Editing a minibinder against the proteinase inhibitor SMPI

The target is the Streptomyces proteinase inhibitor I36 SMPI: MRKTFLAATLAATALVPATAPTSGAAPAAPQEPTAQEHSRSAPRSAPAGLAPCGAGQLCLWAKSDFTGARQVHELSTVDIESCVPLPAGHHAQALVNRTGRPVTTYQSAECAETGEFETYPGGGTWVPRSPYAVRAFKIWES

The starting design is a 66-residue minibinder: QPYDDPNFTEEDEEEVFAIVEEEYLKNGGFSDEFKAEMKKRSEEKQSARYYAYAIYAMSYLIELYQ

Folding the sequences together gives this model.
């Protein structure tokens, strides 16, 4: 993330301890010695509080458009090629697959193919709106 | 194992977030016209991730600022 907004470097005025500390009282120029402005230059592309889905993760959200309760499933802890039901009473309507593996989502909590299901490739698939409530998934080796 | 959409770069990610954040700060929300514009940009870049990330950023900012 680039923070090129802080190119203004008026700090040079601090080198002049002249007599009357008329020190360019405005040296501050920035006058922002205090402002919260300096924090605005911080990178915000990856929000920390609702952190984006990380590498090796399958992330599911209860509501569309990546809202509501979020579940994170690590590839390293999930049983591969096995049905993984979401906890009882939970479902997902949005997901991000960053596992590097194909993931099939199922309307069926038993991964039955009698309901809706869809396989999403592992190359960073972002699905803001599943056409059905997801109740289970499988992560495939390939 | 390449994971990223080659048409959606790190600079694009920064740009989309900045665009969405500015829109939120100015208007307090996102109109259908704004969403359509972001979708149009996504199509022009041939990058579905562009729009999906824009949707993510919109939802994130709404929850962050209430």
């Amino acid at each position: 993330m680039r923070k090129t907004f802080l190119a203004a470097t008026l700090a040079a005025t601090a080198l002049v301890p002249a007599t009357a500390p008329t020190s360019g009282a405005a040296p501050a120029a920035p006058q922002e010695p205090t402002a919260q402005e300096h924090s605005r230059s911080a990178p915000r592309s990856a929000p920390a509080g609702l952190a984006p889905c990380g590498a090796g993760q399958l992330c599911l959200w209860a509501k569309s458009d990546f809202t509501g309760a979020r579940q994170v499933h690590e590839l390293s802890t999930v049983d591969i090629e096995s049905c993984v039901p979401l906890p009882a009473g939970h479902h997902a309507q949005a997901l991000v697959n960053r596992t590097g593996r194909p993931v099939t989502t199922y309307q069926s909590a038993e991964c039955a193919e009698t309901g809706e299901f869809e396989t999403y490739p592992g190359g960073g698939t972002w699905v803001p709106r599943s056409p059905y409530a997801v109740r289970a998934f499988k992560i495939w080796e390939s | 194992q390449p994971y990223d959409d080659p048409n959606f770069t790190e600079e694009d990610e920064e740009e989309v977030f900045a665009i969405v954040e500015e829109e939120y700060l100015k208007n307090g929300g996102f109109s259908d016209e704004f969403k359509a514009e972001m979708k149009k940009r996504s199509e022009e870049k041939q990058s579905a991730r562009y729009y999906a990330y824009a949707i993510y950023a919109m939802s994130y900012l709404i929850e962050l600022y209430q």

All structures and binding effects described here are computed predictions, not measurements.

Design 1. With Y60->W, the predicted interface is far better than that of the starting design. The starting binder cannot be placed reliably on the target, so the tyrosine has no contacts to compare. The new W60, in the binder's third helix, rests against target L50, A51 and P52. Its broad indole ring probably suits this nonpolar stretch and gives the helix an anchor. This design becomes the parent, the best so far, on which further edits are made.

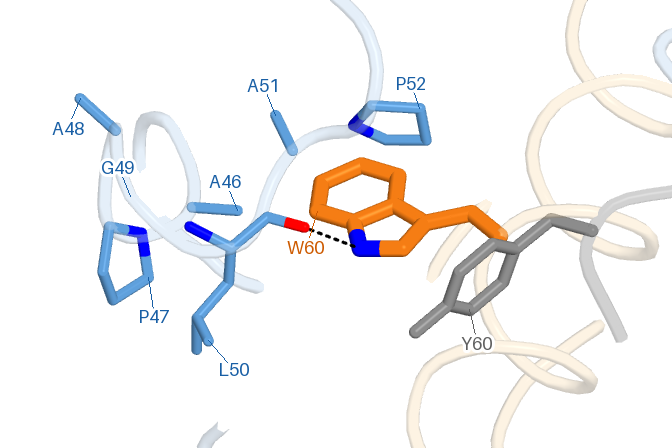
Y60->W beside target L50, A51 and P52, with the old side chain in gray, the new one in orange and target residues in blue. Only one of the repeated predictions is pictured each time, with dashes for its possible hydrogen bonds; some don't hold up in repeat predictions, and the text doesn't count them.

Design 2. The edit I19->G is predicted to reduce affinity. Neither residue at this position in the first helix keeps a contact with the target, yet the binder shifts: its Y3 leaves target Y120 and T125, and its R49 leaves target W126. The effect appears indirect, perhaps because the hydrophobic isoleucine supports the fold that presents those residues. The parent keeps I19.

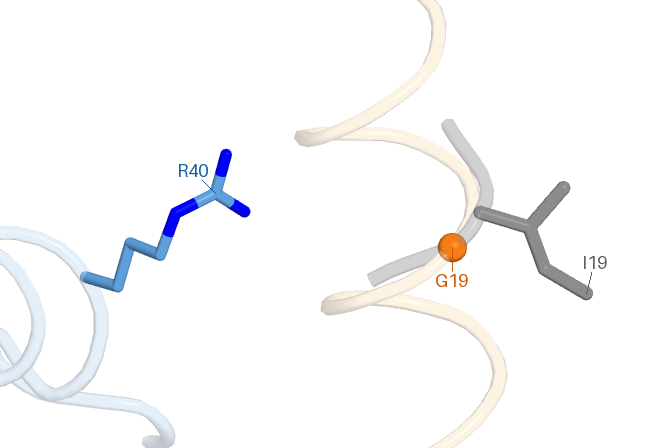
I19->G, shown with target R40.

Design 3. Consider A18->F + S59->T. Relative to the parent, the modelled affinity is lowered. Binder position 18, in the first helix, has no stable target contact before or after. In the third helix, S59 lies against target F66 and hydrogen-bonds to its backbone, whereas threonine keeps the packing but bonds to the backbone of target D65. The binder moves, bringing its F17 against target A46. Either edit could be responsible for the loss, and neither is kept.

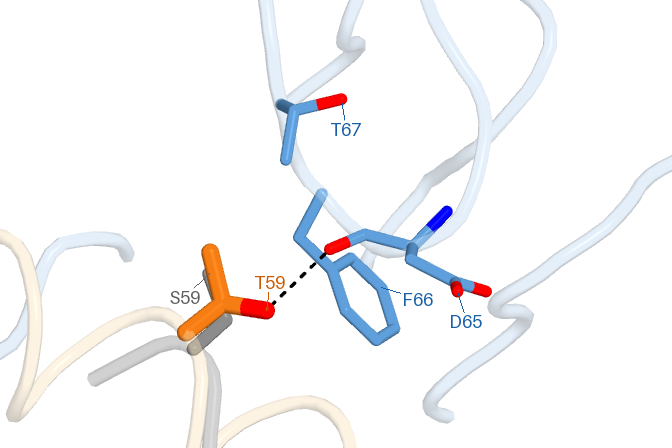
S59->T beside target D65, F66 and T67.

Design 4. Compared with the parent, the binder carrying D4->R shows essentially no change in predicted affinity. D4, in the binder's N-terminal loop, only grazes target P121, while the longer arginine settles against it as the pose adjusts. The closer contact seems to add little in this parent, and the edit is not adopted.

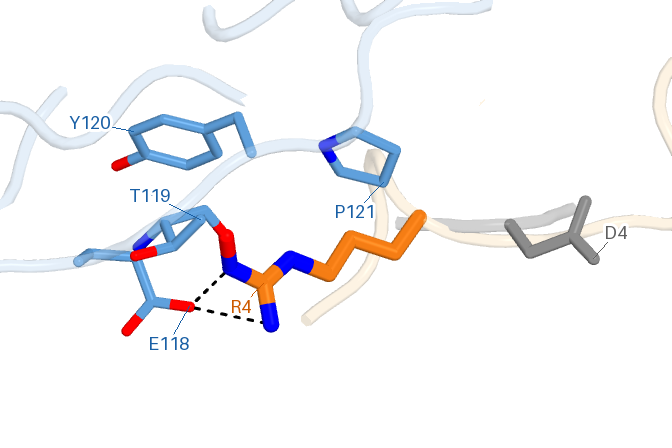
D4->R beside target E118, T119, Y120 and P121.

Design 5. Modelled engagement of the target by the P2->N + E13->L variant wanes sharply. Binder loop position 2 holds no lasting contact with either side chain. In the first helix, E13 brushes target W126, and leucine makes only glancing contact with target L50 and W126. As the binder shifts, its W60 loses its packing against target L50. Disturbing that anchor may explain the drop, although the two edits cannot be judged separately. Both are discarded.

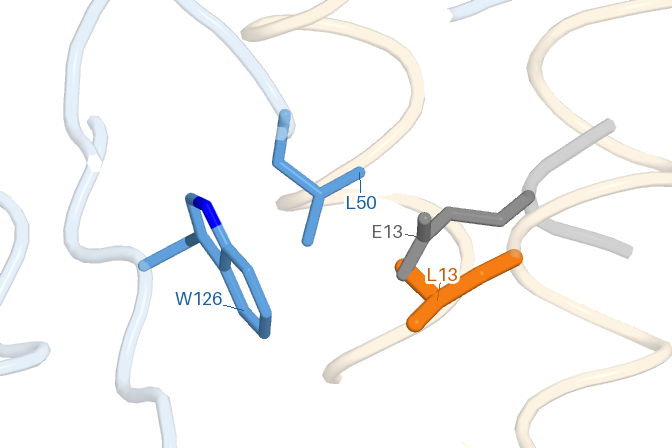
E13->L, shown with target L50 and W126.

Design 6. After I19->Q, binding is predicted to be far worse than the parent's. Binder position 19 again makes no consistent target contact, but the pose changes and binder S59 no longer packs against target F66. Glutamine is comfortable in a helix, unlike glycine, so the likelier common cause is the loss of a hydrophobic side chain that steadies the binder itself. I19 stays.

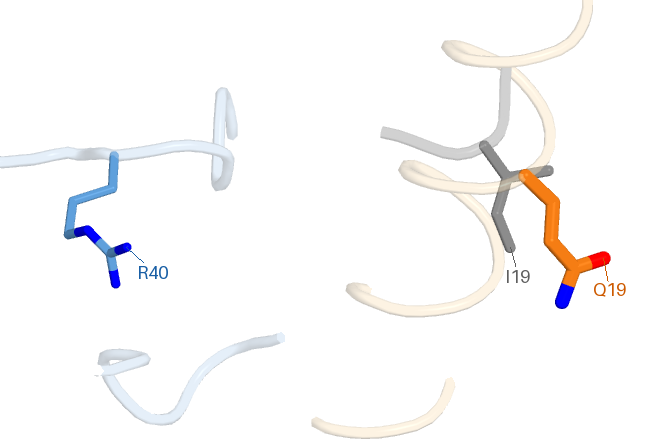
I19->Q, shown with target R40.

Design 7. With F17->Y, the computed interface is much poorer than the parent's. The edit adds just a hydroxyl to a ring in the binder's first helix, and neither ring is in steady contact with the target. The binder shifts, but the contacts do not explain so large a loss. The parent retains F17.

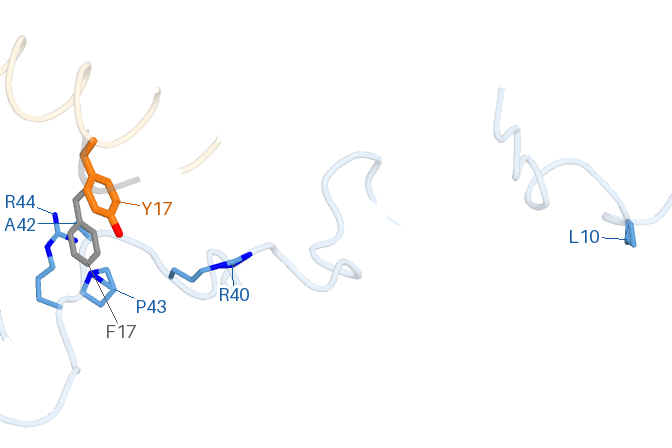
F17->Y, shown with target L10, R40, A42, P43 and R44.

Design 8. The edit L64->F is predicted to be strongly affinity-reducing. L64, near the end of the binder's third helix, lightly touches target L50, and phenylalanine keeps no contact of its own. In the altered pose, binder Y3 comes away from target Y120 and T125, and binder S59 loses its packing with target F66. The bulkier, more rigid side chain may unseat the binder, with costs well beyond the edited site. The edit is dropped.

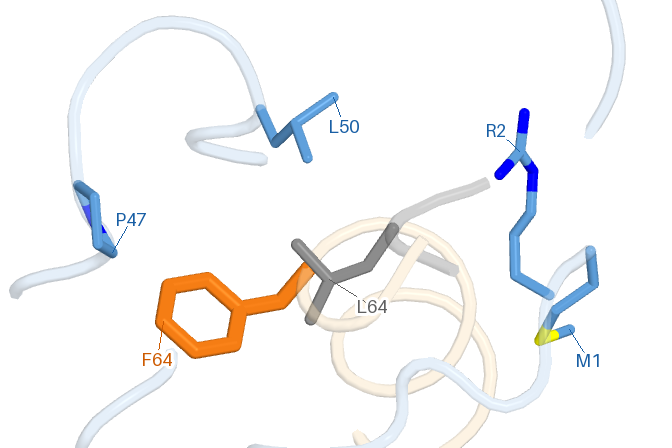
L64->F, shown with target M1, R2, P47 and L50.

Design 9. Consider E63->L. The binder's expected affinity falls below the parent's. E63, in the third helix, forms a salt bridge with target R70, while leucine has no charge to offer and finds no stable partner. Binder F17 meets target A46 as the pose shifts, but the likely problem is that position 63 gives up an interaction without making another. E63 remains.

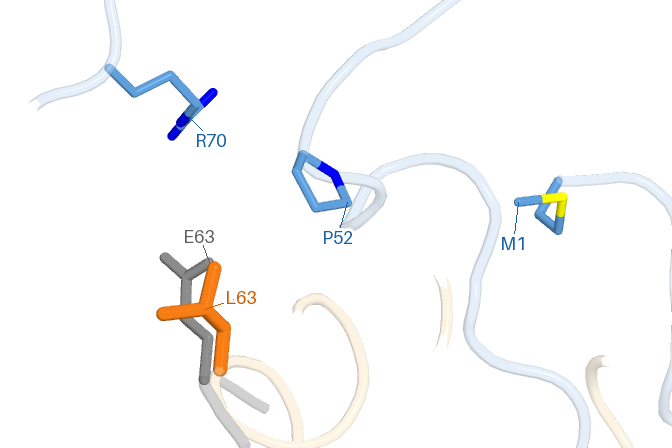
E63->L, shown with target M1, P52 and R70.

Design 10. Compared with the parent, the binder carrying R49->Q + I55->L shows a gain in predicted affinity. Both positions are in the third helix. R49 lies against target W126, and in the adjusted pose glutamine preserves that packing while adding a hydrogen bond to the same residue's backbone, a task well suited to an amide. L55 covers target D65, F66 and P128, as isoleucine does. The new bond is a plausible source of the gain, but leucine's different shape could also contribute, and neither edit is tested alone. Both pass into the new parent.

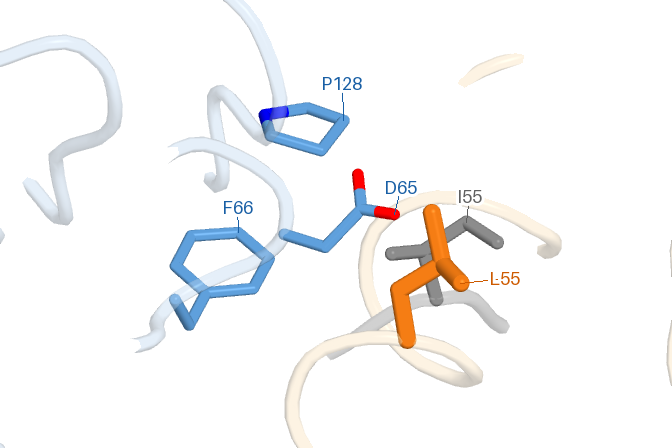
I55->L beside target D65, F66 and P128.

Design 11. Computed engagement of the target by the P2->L variant stays about the same. Proline in the binder's N-terminal loop has no regular target partner, and leucine just reaches target W126 as the binder moves. So slight a touch probably buries too little surface to matter. The parent keeps P2.

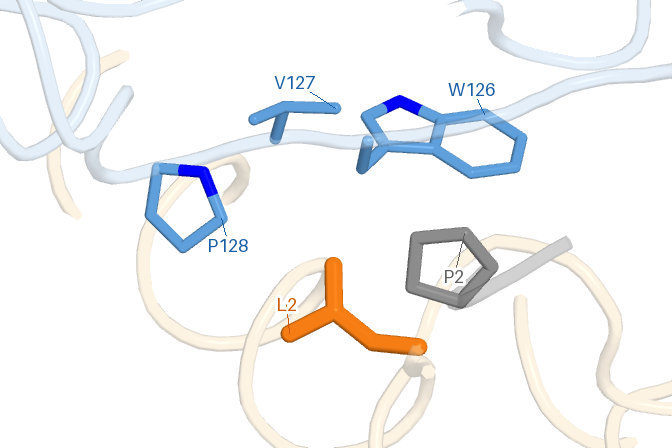
P2->L near target W126, V127 and P128, with the old binder laid onto the new pose.

Design 12. After E63->W, predicted binding is on par with the parent's. The salt bridge to target R70 disappears, but the tryptophan lies against target P52. The pose also shifts to bring binder Q1 against target P121 and binder Y56 against target C53. This new packing may offset the missing charge pair, as leucine at this position apparently cannot. With no net advantage, the edit is not carried forward.

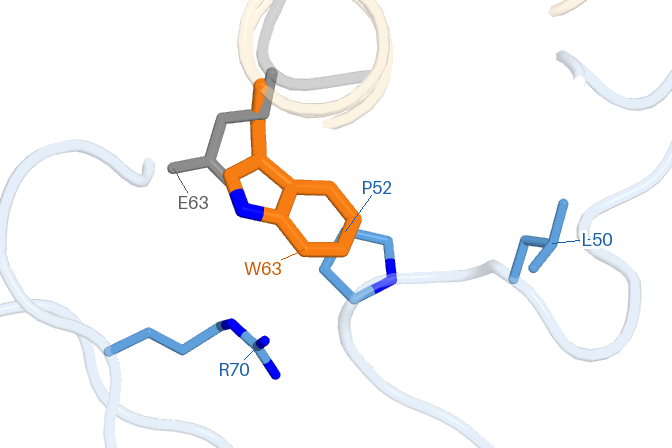
E63->W beside target L50, P52 and R70.

Design 13. With D4->R, now made on the parent containing Q49 and L55, the predicted interface improves. Where D4 skims target P121, arginine packs against target G123 and hydrogen-bonds to its backbone, which glycine leaves accessible. The binder resettles: its Y3 trades packing with target Y120 and T125 for a backbone-to-backbone hydrogen bond with G123, and its Q49 gains contact with target T125. The same edit is neutral in design 4, so its value appears to depend on the changes in the third helix. R4 joins the parent.

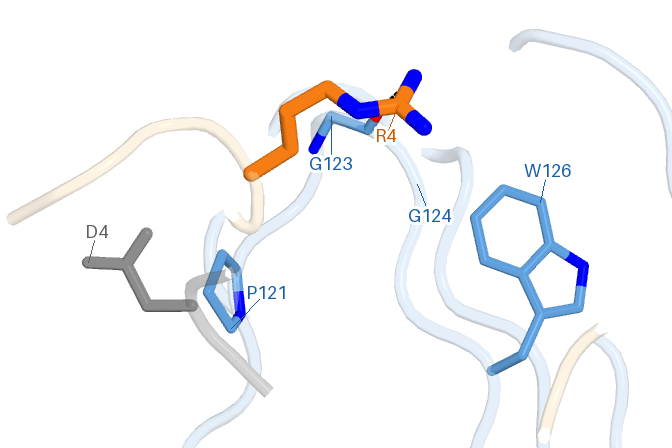
D4->R near target P121, G123, G124 and W126, with the old binder laid onto the new pose.

Design 14. The edit Y56->K is predicted to reduce affinity severely. Y56, in the middle of the binder's third helix, nestles among target P52, W61, F66, V96 and W126 and hydrogen-bonds to the backbone of target C53. With lysine, no reliable binding pose emerges. A flexible, charged side chain is presumably a poor substitute for a ring in this largely nonpolar pocket. The parent keeps Y56.

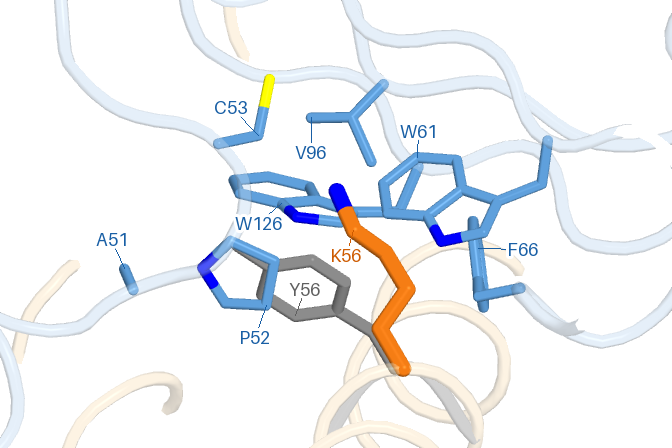
Y56->K among target P52, C53, W61, F66, V96 and W126, with the variant laid onto the parent's pose.

Design 15. Consider Y56->E. Relative to the parent, the modelled affinity is greatly lowered. The binder again cannot be placed with confidence, so glutamate has no contacts to set against the tyrosine's packing and hydrogen bond. Because both charges fare badly, the cause is probably the missing aromatic ring or the cost of burying any charge here. This edit is also discarded.

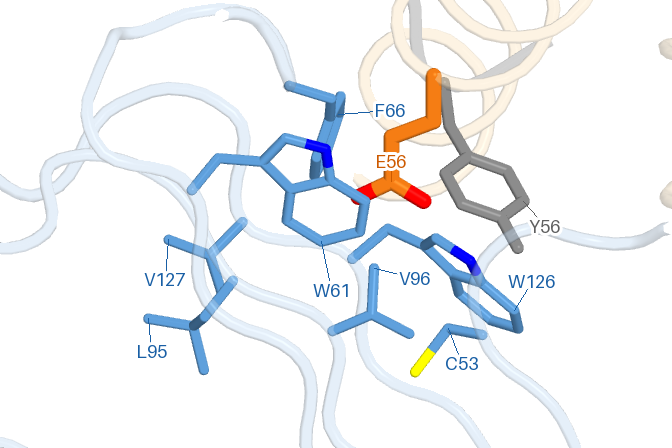
Y56->E among target C53, W61, F66, V96 and W126, with the variant laid onto the parent's pose.

Design 16. Compared with the parent, the binder carrying E14->D shows no appreciable change in expected affinity. The edit shortens a side chain in the first helix while preserving its charge. Although the pose shifts, neither residue holds on to the target, which fits the neutral result. The parent is unchanged.

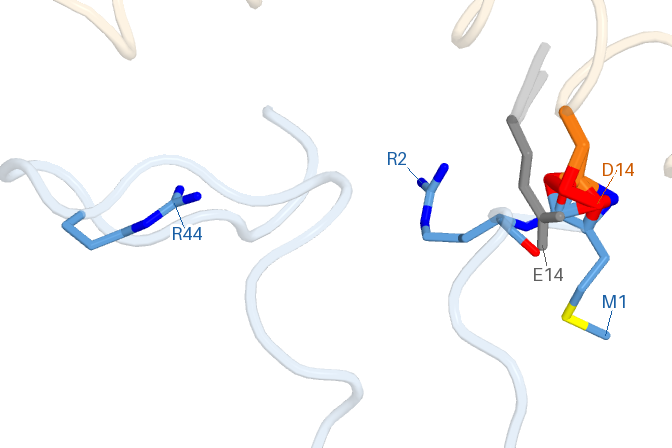
E14->D, shown with target M1, R2 and R44.

The best overall is design 13, which carries D4->R + R49->Q + I55->L + Y60->W and is predicted, with a confidently modelled interface, to bind far better than the starting design: QPYRDPNFTEEDEEEVFAIVEEEYLKNGGFSDEFKAEMKKRSEEKQSAQYYAYALYAMSWLIELYQ

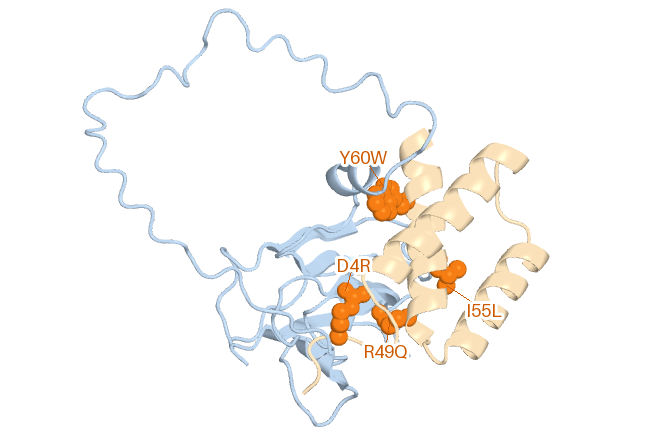
The final complex, with the target in pale blue, the binder in pale orange and the side chains that differ from the start as orange spheres.

Against this target, the predictions favor a binder whose third helix presents two aromatic anchors: tyrosine at 56 for the pocket lined by target P52, W61, F66, V96 and W126, and tryptophan at 60 for target L50, A51 and P52. In the final model, both also hydrogen-bond to the target's backbone. Around them, binder L55 supplies aliphatic packing against target D65, F66 and P128, while binder F8, E13, Q49, A52 and Y53 gather around target W126.

The predictions also favor polar side chains that reach the target's backbone: serine at binder position 59 for F66, glutamine at 49 for W126 and, once Q49 and L55 are present, arginine at 4 for G123, which binder Y3 also engages. Binder position 63 does about equally well with glutamate paired to target R70 or tryptophan against target P52, but worse with leucine. They disfavor a charge at binder position 56, phenylalanine at 64, tyrosine at 17, and glycine or glutamine at 19, even though the last two positions make no steady contact with the target in the final design.